Target, a DUF3509 domain-containing protein from Methylobacterium: MSGQAPRRLPPLAALDHAARLLAEHGFNVVARNERGDSLYLQREGCAFALRLSNHARTTKQRQRRTDVLASLVVRDARSSEQVAALVAGTLRDFDLARGRREAQASGAASDSGAASRK

Starting minibinder, 66 residues: VRRIEVAYVDGETTWYAISEDIRVAYQRVLGYAYVYEGDGDEPLETREVSAERLQRFLLAVRRRVA

Folding the sequences together gives this model.
Amino acid sequence: MSGQAPRRLPPLAALDHAARLLAEHGFNVVARNERGDSLYLQREGCAFALRLSNHARTTKQRQRRTDVLASLVVRDARSSEQVAALVAGTLRDFDLARGRREAQASGAASDSGAASRK
Amino acid sequence: VRRIEVAYVDGETTWYAISEDIRVAYQRVLGYAYVYEGDGDEPLETREVSAERLQRFLLAVRRRVA
Repeated sequence: MSGQAPRRLPPLAALDHAARLLAEHGFNVVARNERGDSLYLQREGCAFALRLSNHARTTKQRQRRTDVLASLVVRDARSSEQVAALVAGTLRDFDLARGRREAQASGAASDSGAASRK
Repeated sequence: VRRIEVAYVDGETTWYAISEDIRVAYQRVLGYAYVYEGDGDEPLETREVSAERLQRFLLAVRRRVA
């Protein structure tokens, strides 16, 4: 049962709650946009990022940041349970995308990709 | 048949391409559809839409922009 008095969580509070849940899964904020309403999170040892925002990324943004495997958008959640459901689904999507990328693009070029060529 | 197909899924968001300039994001968990134009990062429209009414909404958006 939600305890929110307003119809939706304030945008930054909803992002903060989602970020806390993601931290419980090992994701820590590594970057923000200028306004602070788009957060980029990574787990240790993982080169890929999860985006958390109150607005969707554009097609160009998605194409420019292929290291961002999933974007969780939280705009109109009315309860912490809804935020948790969004986080859980995004974590599943992130992990599936990561597995595909590591299998296909073994040269996830940032670190050891060149070693396989040698 | 006049269904609008899923363009891609990104996290808990299913994206539909309506036209070259209009896309719709749908979050089933929340029951919200968000209409975006071009490279905008804020929706032009936010609408509460159940999953069973989603195609009707998507088609209405397409008609509006046609």

The site centred on a target strand, A70 to V73. Around it lay an arginine-rich stretch from H55 to R62, a loop from R75 to R78, and a helix presenting A85, L86, G89 and D93. The binder met this surface with its strands and their connecting loops. Every structure and effect on binding described here was computed with a predictive model, and none was measured.

## Round 1: D10E and Q27S

Together, D10E in the binder's first strand and Q27S in its third were predicted to diminish binding sharply. D10 had formed a salt bridge with target R57 and a hydrogen bond to the backbone of target S71, while Q27 had bonded to the backbone of target V73. Serine may have been too short to reach that strand, but the variant had no reliable pose to check. The starting design remained the incumbent.

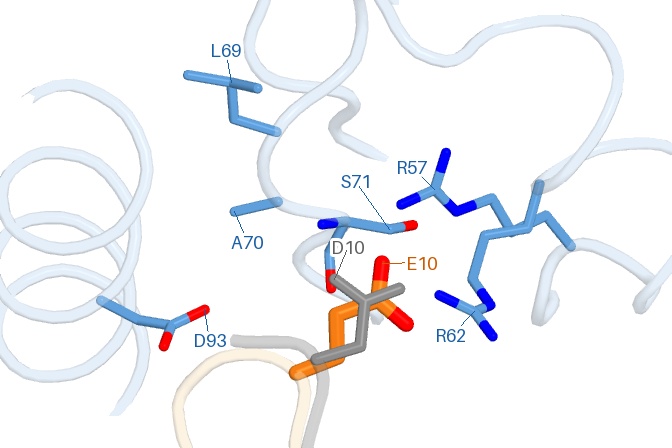
D10E overlaid on the earlier pose near target R57 and S71, with the old side chain gray, the new one orange and target residues blue. Dashes in these pictures mark polar contacts in a single prediction; the text follows the consensus of the predictions, so the two can differ.

## Round 2: Y8D and D39E

With Y8D and D39E, predicted affinity decreased steeply. Y8, in the first strand, had rested against target R62, and loop residue D39 against target T58. The new complex was uncertain. Although aspartate complements arginine's charge, it lacks a broad ring to lie against it, which may have mattered more.

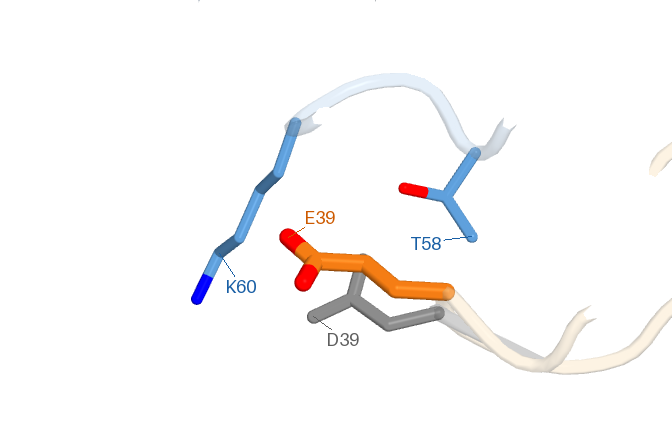
D39E superimposed on the earlier pose, beside target T58 and K60.

## Round 3: E12N and V29I

The loop edits E12N and V29I were expected to hurt badly. E12 had touched target L86 and G89 and paired with target R92, while V29 had sat against target A85 and L86. Both edits thus altered contacts with the same helix, and without a dependable pose neither could be singled out.

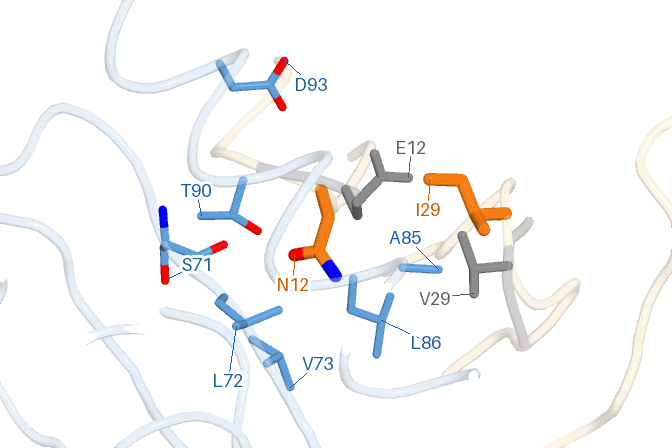
E12N and V29I with target V73, A85, L86 and D93.

## Round 4: Y32L and G38A

Combining Y32L in the fourth strand with G38A in a loop was predicted to boost binding greatly. Y32 had hydrogen-bonded to target R78, whereas L32 lay against target D76. Position 38 had no steady target contact before or after, and binder D39 lost its contact with target T58. Leucine may have fitted the target loop better, or alanine may have stiffened the binder's own. Both edits passed into the new incumbent.

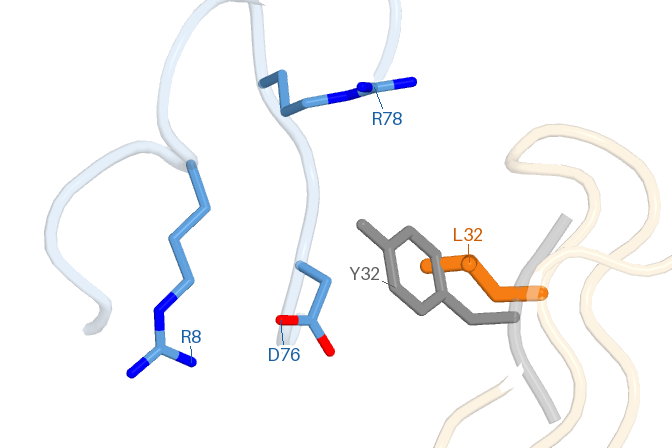
Y32L beside target D76 and R78.

## Round 5: W15Y and E48D

A variant carrying W15Y and E48D was expected to be a much weaker binder than the incumbent. W15, in the second strand, had covered target A56, while E48, in the fifth, had only grazed target R78. The smaller ring at 15 seemed the likelier cause, although the variant could not be placed with confidence.

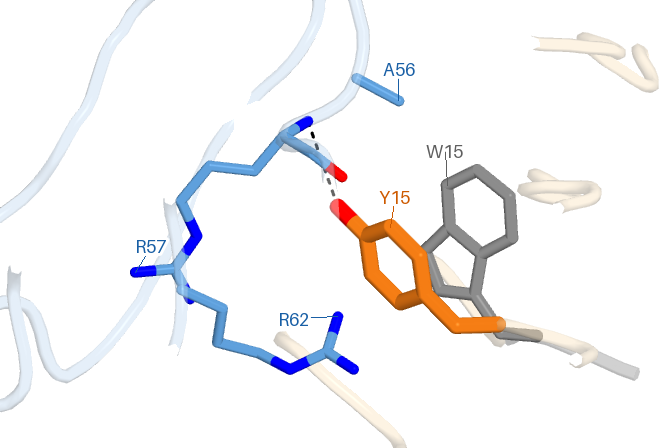
W15Y near target A56, R57 and R62.

## Round 6: E12I and Y34Q

E12I with Y34Q was predicted to be severely damaging. E12 had lain against target L86 and G89. Y34, in the fourth strand, had spanned target R75 and D76 and hydrogen-bonded to the latter. No trustworthy pose emerged. Glutamine can form hydrogen bonds too, but perhaps could not replace the ring's packing surface.

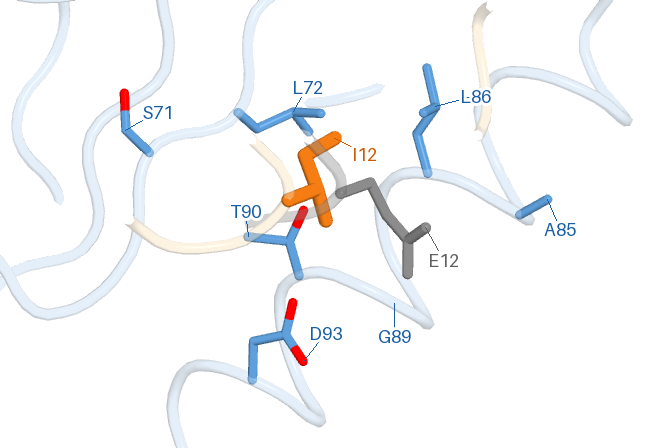
E12I among target L86, G89, T90 and D93.

## Round 7: D10L and Y34Q

Predicted affinity decreased sharply when D10L accompanied Y34Q. A leucine side chain could supply neither D10's salt bridge to target R57 nor its hydrogen bond to target S71, and the ring at binder position 34 was again missing. Either loss could have explained the result, and the binding geometry was unresolved.

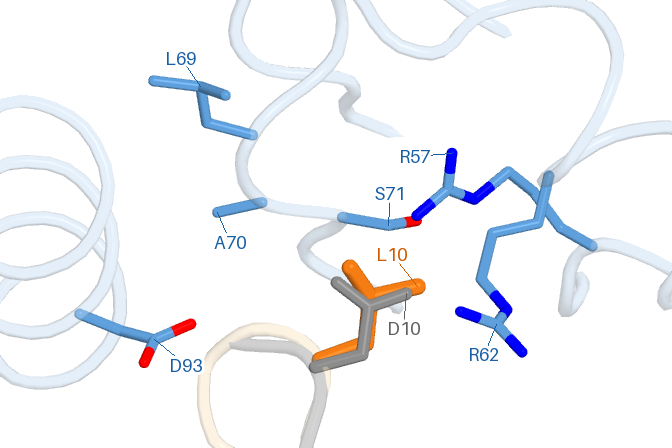
D10L laid over the earlier pose, with target R57, A70 and S71.

## Round 8: D10Y and L32K

D10Y plus L32K was expected to hurt considerably. Tyrosine removed the charge that had paired with target R57. Lysine replaced the leucine against target D76, bringing a positive charge toward a loop that also held target R75 and R78. Poorer charge matching was plausible, though no reliable pose supported it.

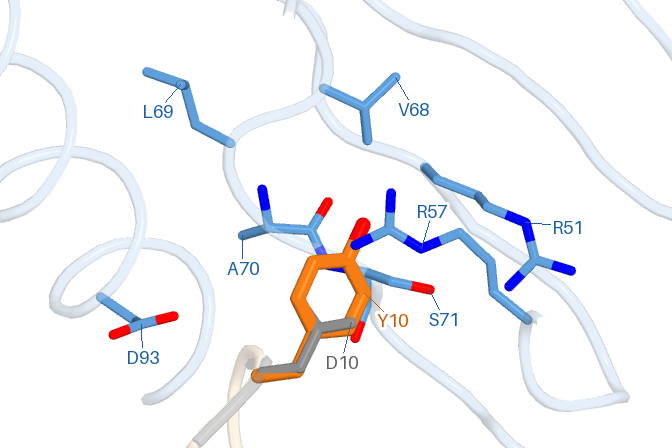
D10Y overlaid on the earlier pose, near target R57, S71 and D93.

## Round 9: D10A and E12A

The alanine pair D10A and E12A was predicted to diminish binding greatly. It removed the carboxylate that had engaged target R57 and S71 and shortened the side chain against target L86 and G89, leaving the pose uncertain. Any relief of repulsion between binder D10 and target D93 apparently fell short of the cost.

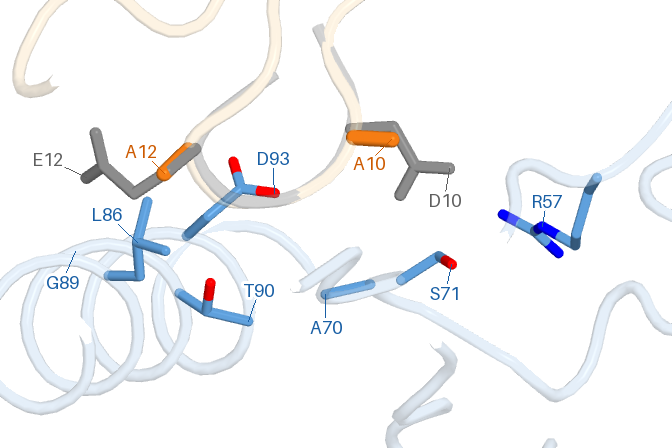
D10A and E12A on the earlier pose, with target R57, S71, L86 and G89.

## Round 10: Y8E and L32K

Y8E and L32K gave what was expected to be a far weaker binder. Charged side chains replaced those that had leaned on target R62 and D76, and no convincing complex was found. As in round 2, an acid may have been a poor substitute for Y8, but L32K had also appeared in a rejected pair.

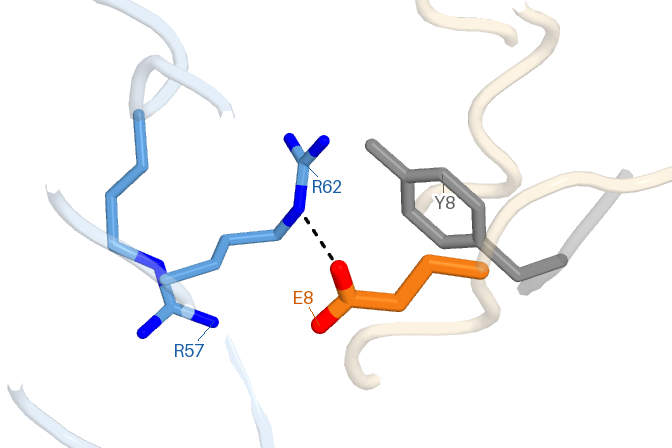
Y8E beside target R57 and R62.

## Round 11: A17L and L30F

A17L in the second strand and L30F in a loop were jointly predicted to be highly damaging. A17 had made no steady target contact, while L30 had nestled by target A77, Q82 and L86. The larger residues might have crowded the binder's fold or the interface, though their new contacts could not be established.

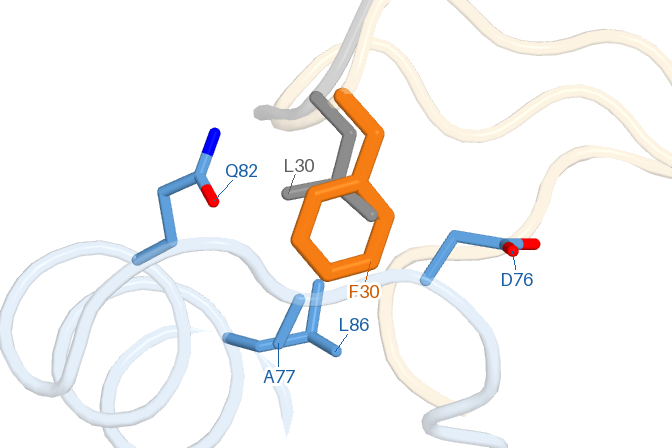
L30F among target D76, A77, Q82 and L86.

## Round 12: E12N and L32S

With E12N and L32S, predicted affinity decreased. N12 kept the contact with target G89, lost target L86 and bonded through its backbone to target D93. S32 exchanged packing against target D76 for a hydrogen bond to target R78, and binder E42 gained one to target H55. The added bonds apparently did not repay the lost packing, and the incumbent stayed.

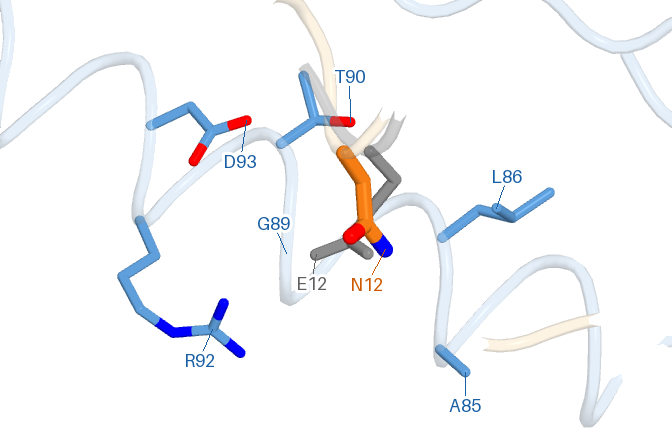
E12N with target L86, G89 and D93.

## Round 13: Y34D and Y36I

The fourth-strand edits Y34D and Y36I were expected to hurt severely. The tyrosines had reached separate target loops, Y34 at target R75 and D76 and Y36 at target A56. The variant had no clear placement. Losing both rings probably reduced packing, and the new aspartate may also have repelled target D76.

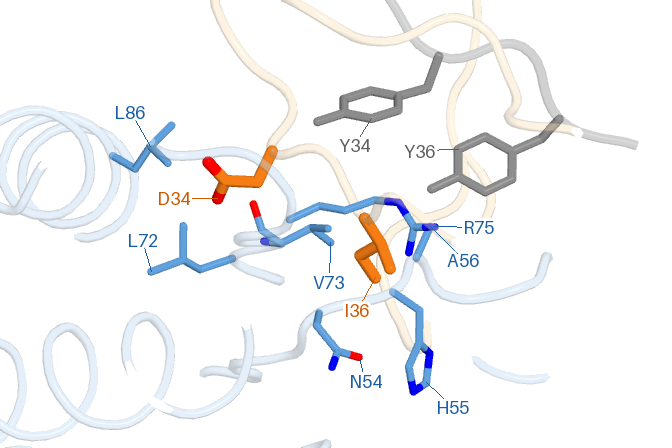
Y34D and Y36I superimposed on the earlier pose, near target H55, A56 and R75.

## Round 14: Y8W and Q27M

Pairing Y8W with Q27M was predicted to diminish binding markedly. Tryptophan kept an aromatic ring where Y8 had met target R62, but added bulk. Methionine lacked the amide with which Q27 had bonded to the backbone of target V73. Losing that bond would also fit round 1, although neither round isolated it or gave a dependable pose.

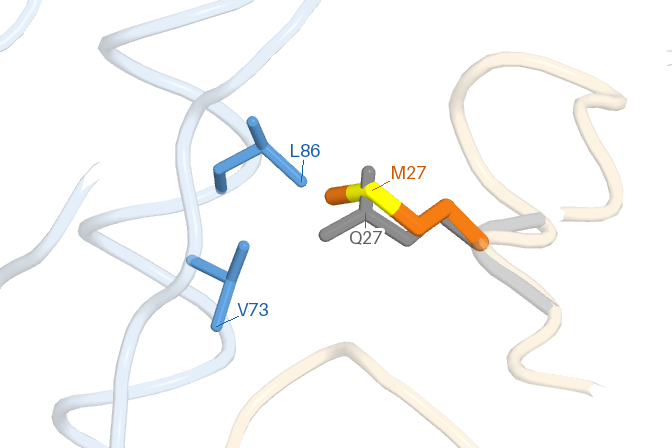
Q27M laid over the earlier pose, beside target V73 and L86.

## Round 15: E12N and R53A

E12N with R53A was predicted to be advantageous. N12 retained the packing against target L86 and G89, added a hydrogen bond to the backbone of target A85, and bonded through its own backbone to target T90. Position 53, in the binder's helix, had no steady target contact in either form. Binder D41 gained contact with target H55, while binder L30 lost target L86.

Both edits joined the incumbent. The result suggested that V29I and L32S had been the liabilities in rounds 3 and 12, although an indirect benefit from R53A remained possible.

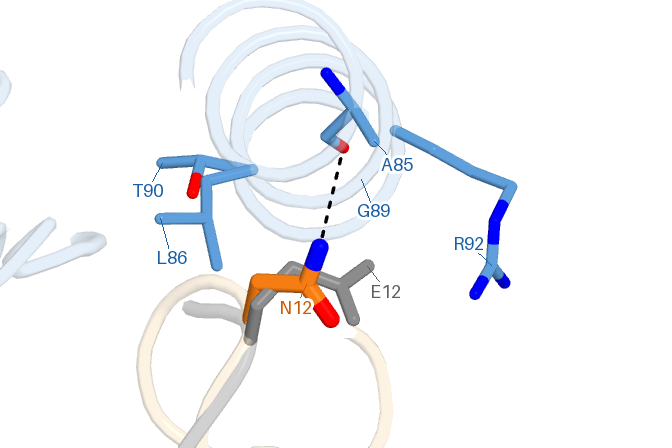
E12N alongside target A85, L86, G89 and T90.

## Round 16: Y34H and E42S

The design with Y34H and E42S was expected to be a much weaker binder. Both original residues had engaged target R75, Y34 by packing and loop residue E42 by a salt bridge, and Y34 had also bonded to target D76. A smaller ring and a missing charge plausibly loosened the hold on that loop, but the new arrangement was uncertain.

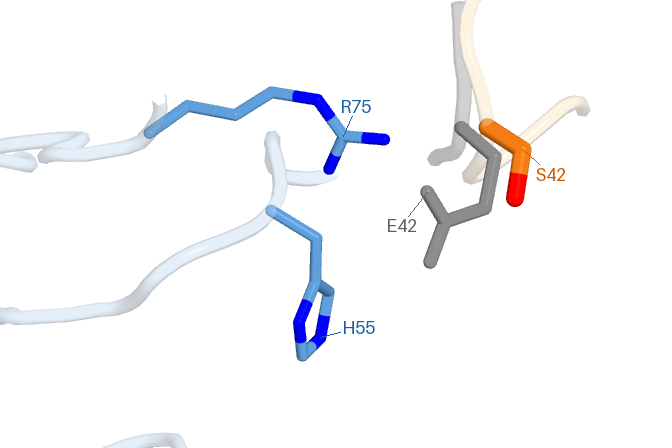
E42S overlaid on the earlier pose, with target H55 and R75.

## Round 17: D10E and D41E

Predicted affinity increased with D10E and D41E. E10 gave up D10's contacts with target A70 and S71, but formed salt bridges with both R57 and R62 of the target and no longer sat close to the like charge of target D93. Loop residue E41 kept the packing against target H55 and a backbone hydrogen bond with target A56, adding a salt bridge to target R35 and a hydrogen bond to target Q61. Binder N12's backbone bond moved from target T90 to D93.

Glutamate's extra reach seemed to suit these arginines, though neither edit was tested alone. Both were kept, and Q27S now looked the likelier problem in round 1.

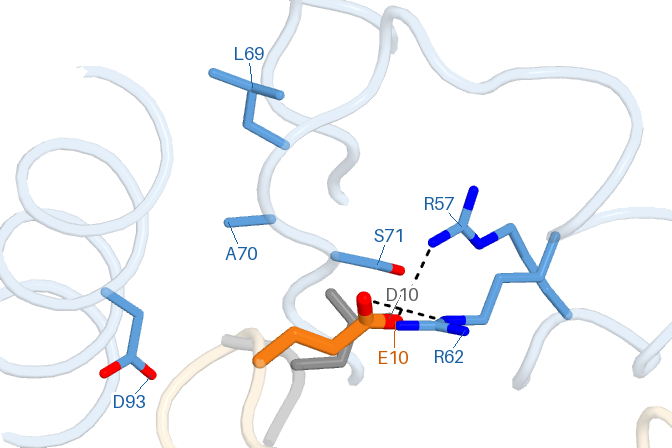
D10E with target R57, R62, S71 and D93.

## Final design and target preferences

The round 17 design was the best overall. It carried D10E, E12N, Y32L, G38A, D41E and R53A, and was expected to be a far stronger binder than the start.

Final sequence: VRRIEVAYVEGNTTWYAISEDIRVAYQRVLGLAYVYEADGEEPLETREVSAEALQRFLLAVRRRVA

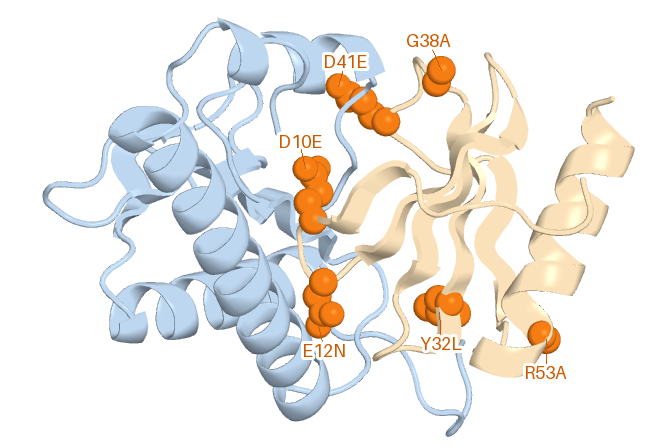
The whole final complex, with the target pale blue, the binder pale orange and side chains that differ from the start as orange spheres.

Because all edits came in pairs, preferences at single positions were inferences. The predictions favored acidic binder residues facing the target's arginines: E10 for R57 and R62, E41 for R35, and E42 for R75. They also favored amides able to bond to the target's backbone, with binder Q27 at V73 and binder N12 at A85. Aromatic binder residues supplied broad packing, Y8 against target R62, W15 and Y36 against target A56, and Y34 against target R75 and D76. The binder's aliphatic V29, L30 and L32 covered the target helix and the loop before it.

The predictions disfavored variants that removed the acid at binder position 10 or 42, dropped the amide at 27, enlarged 29 or 30, or put lysine or serine at 32. They also favored leaving Y8, W15, Y34 and Y36 intact, since even variants that swapped one ring for another fared poorly.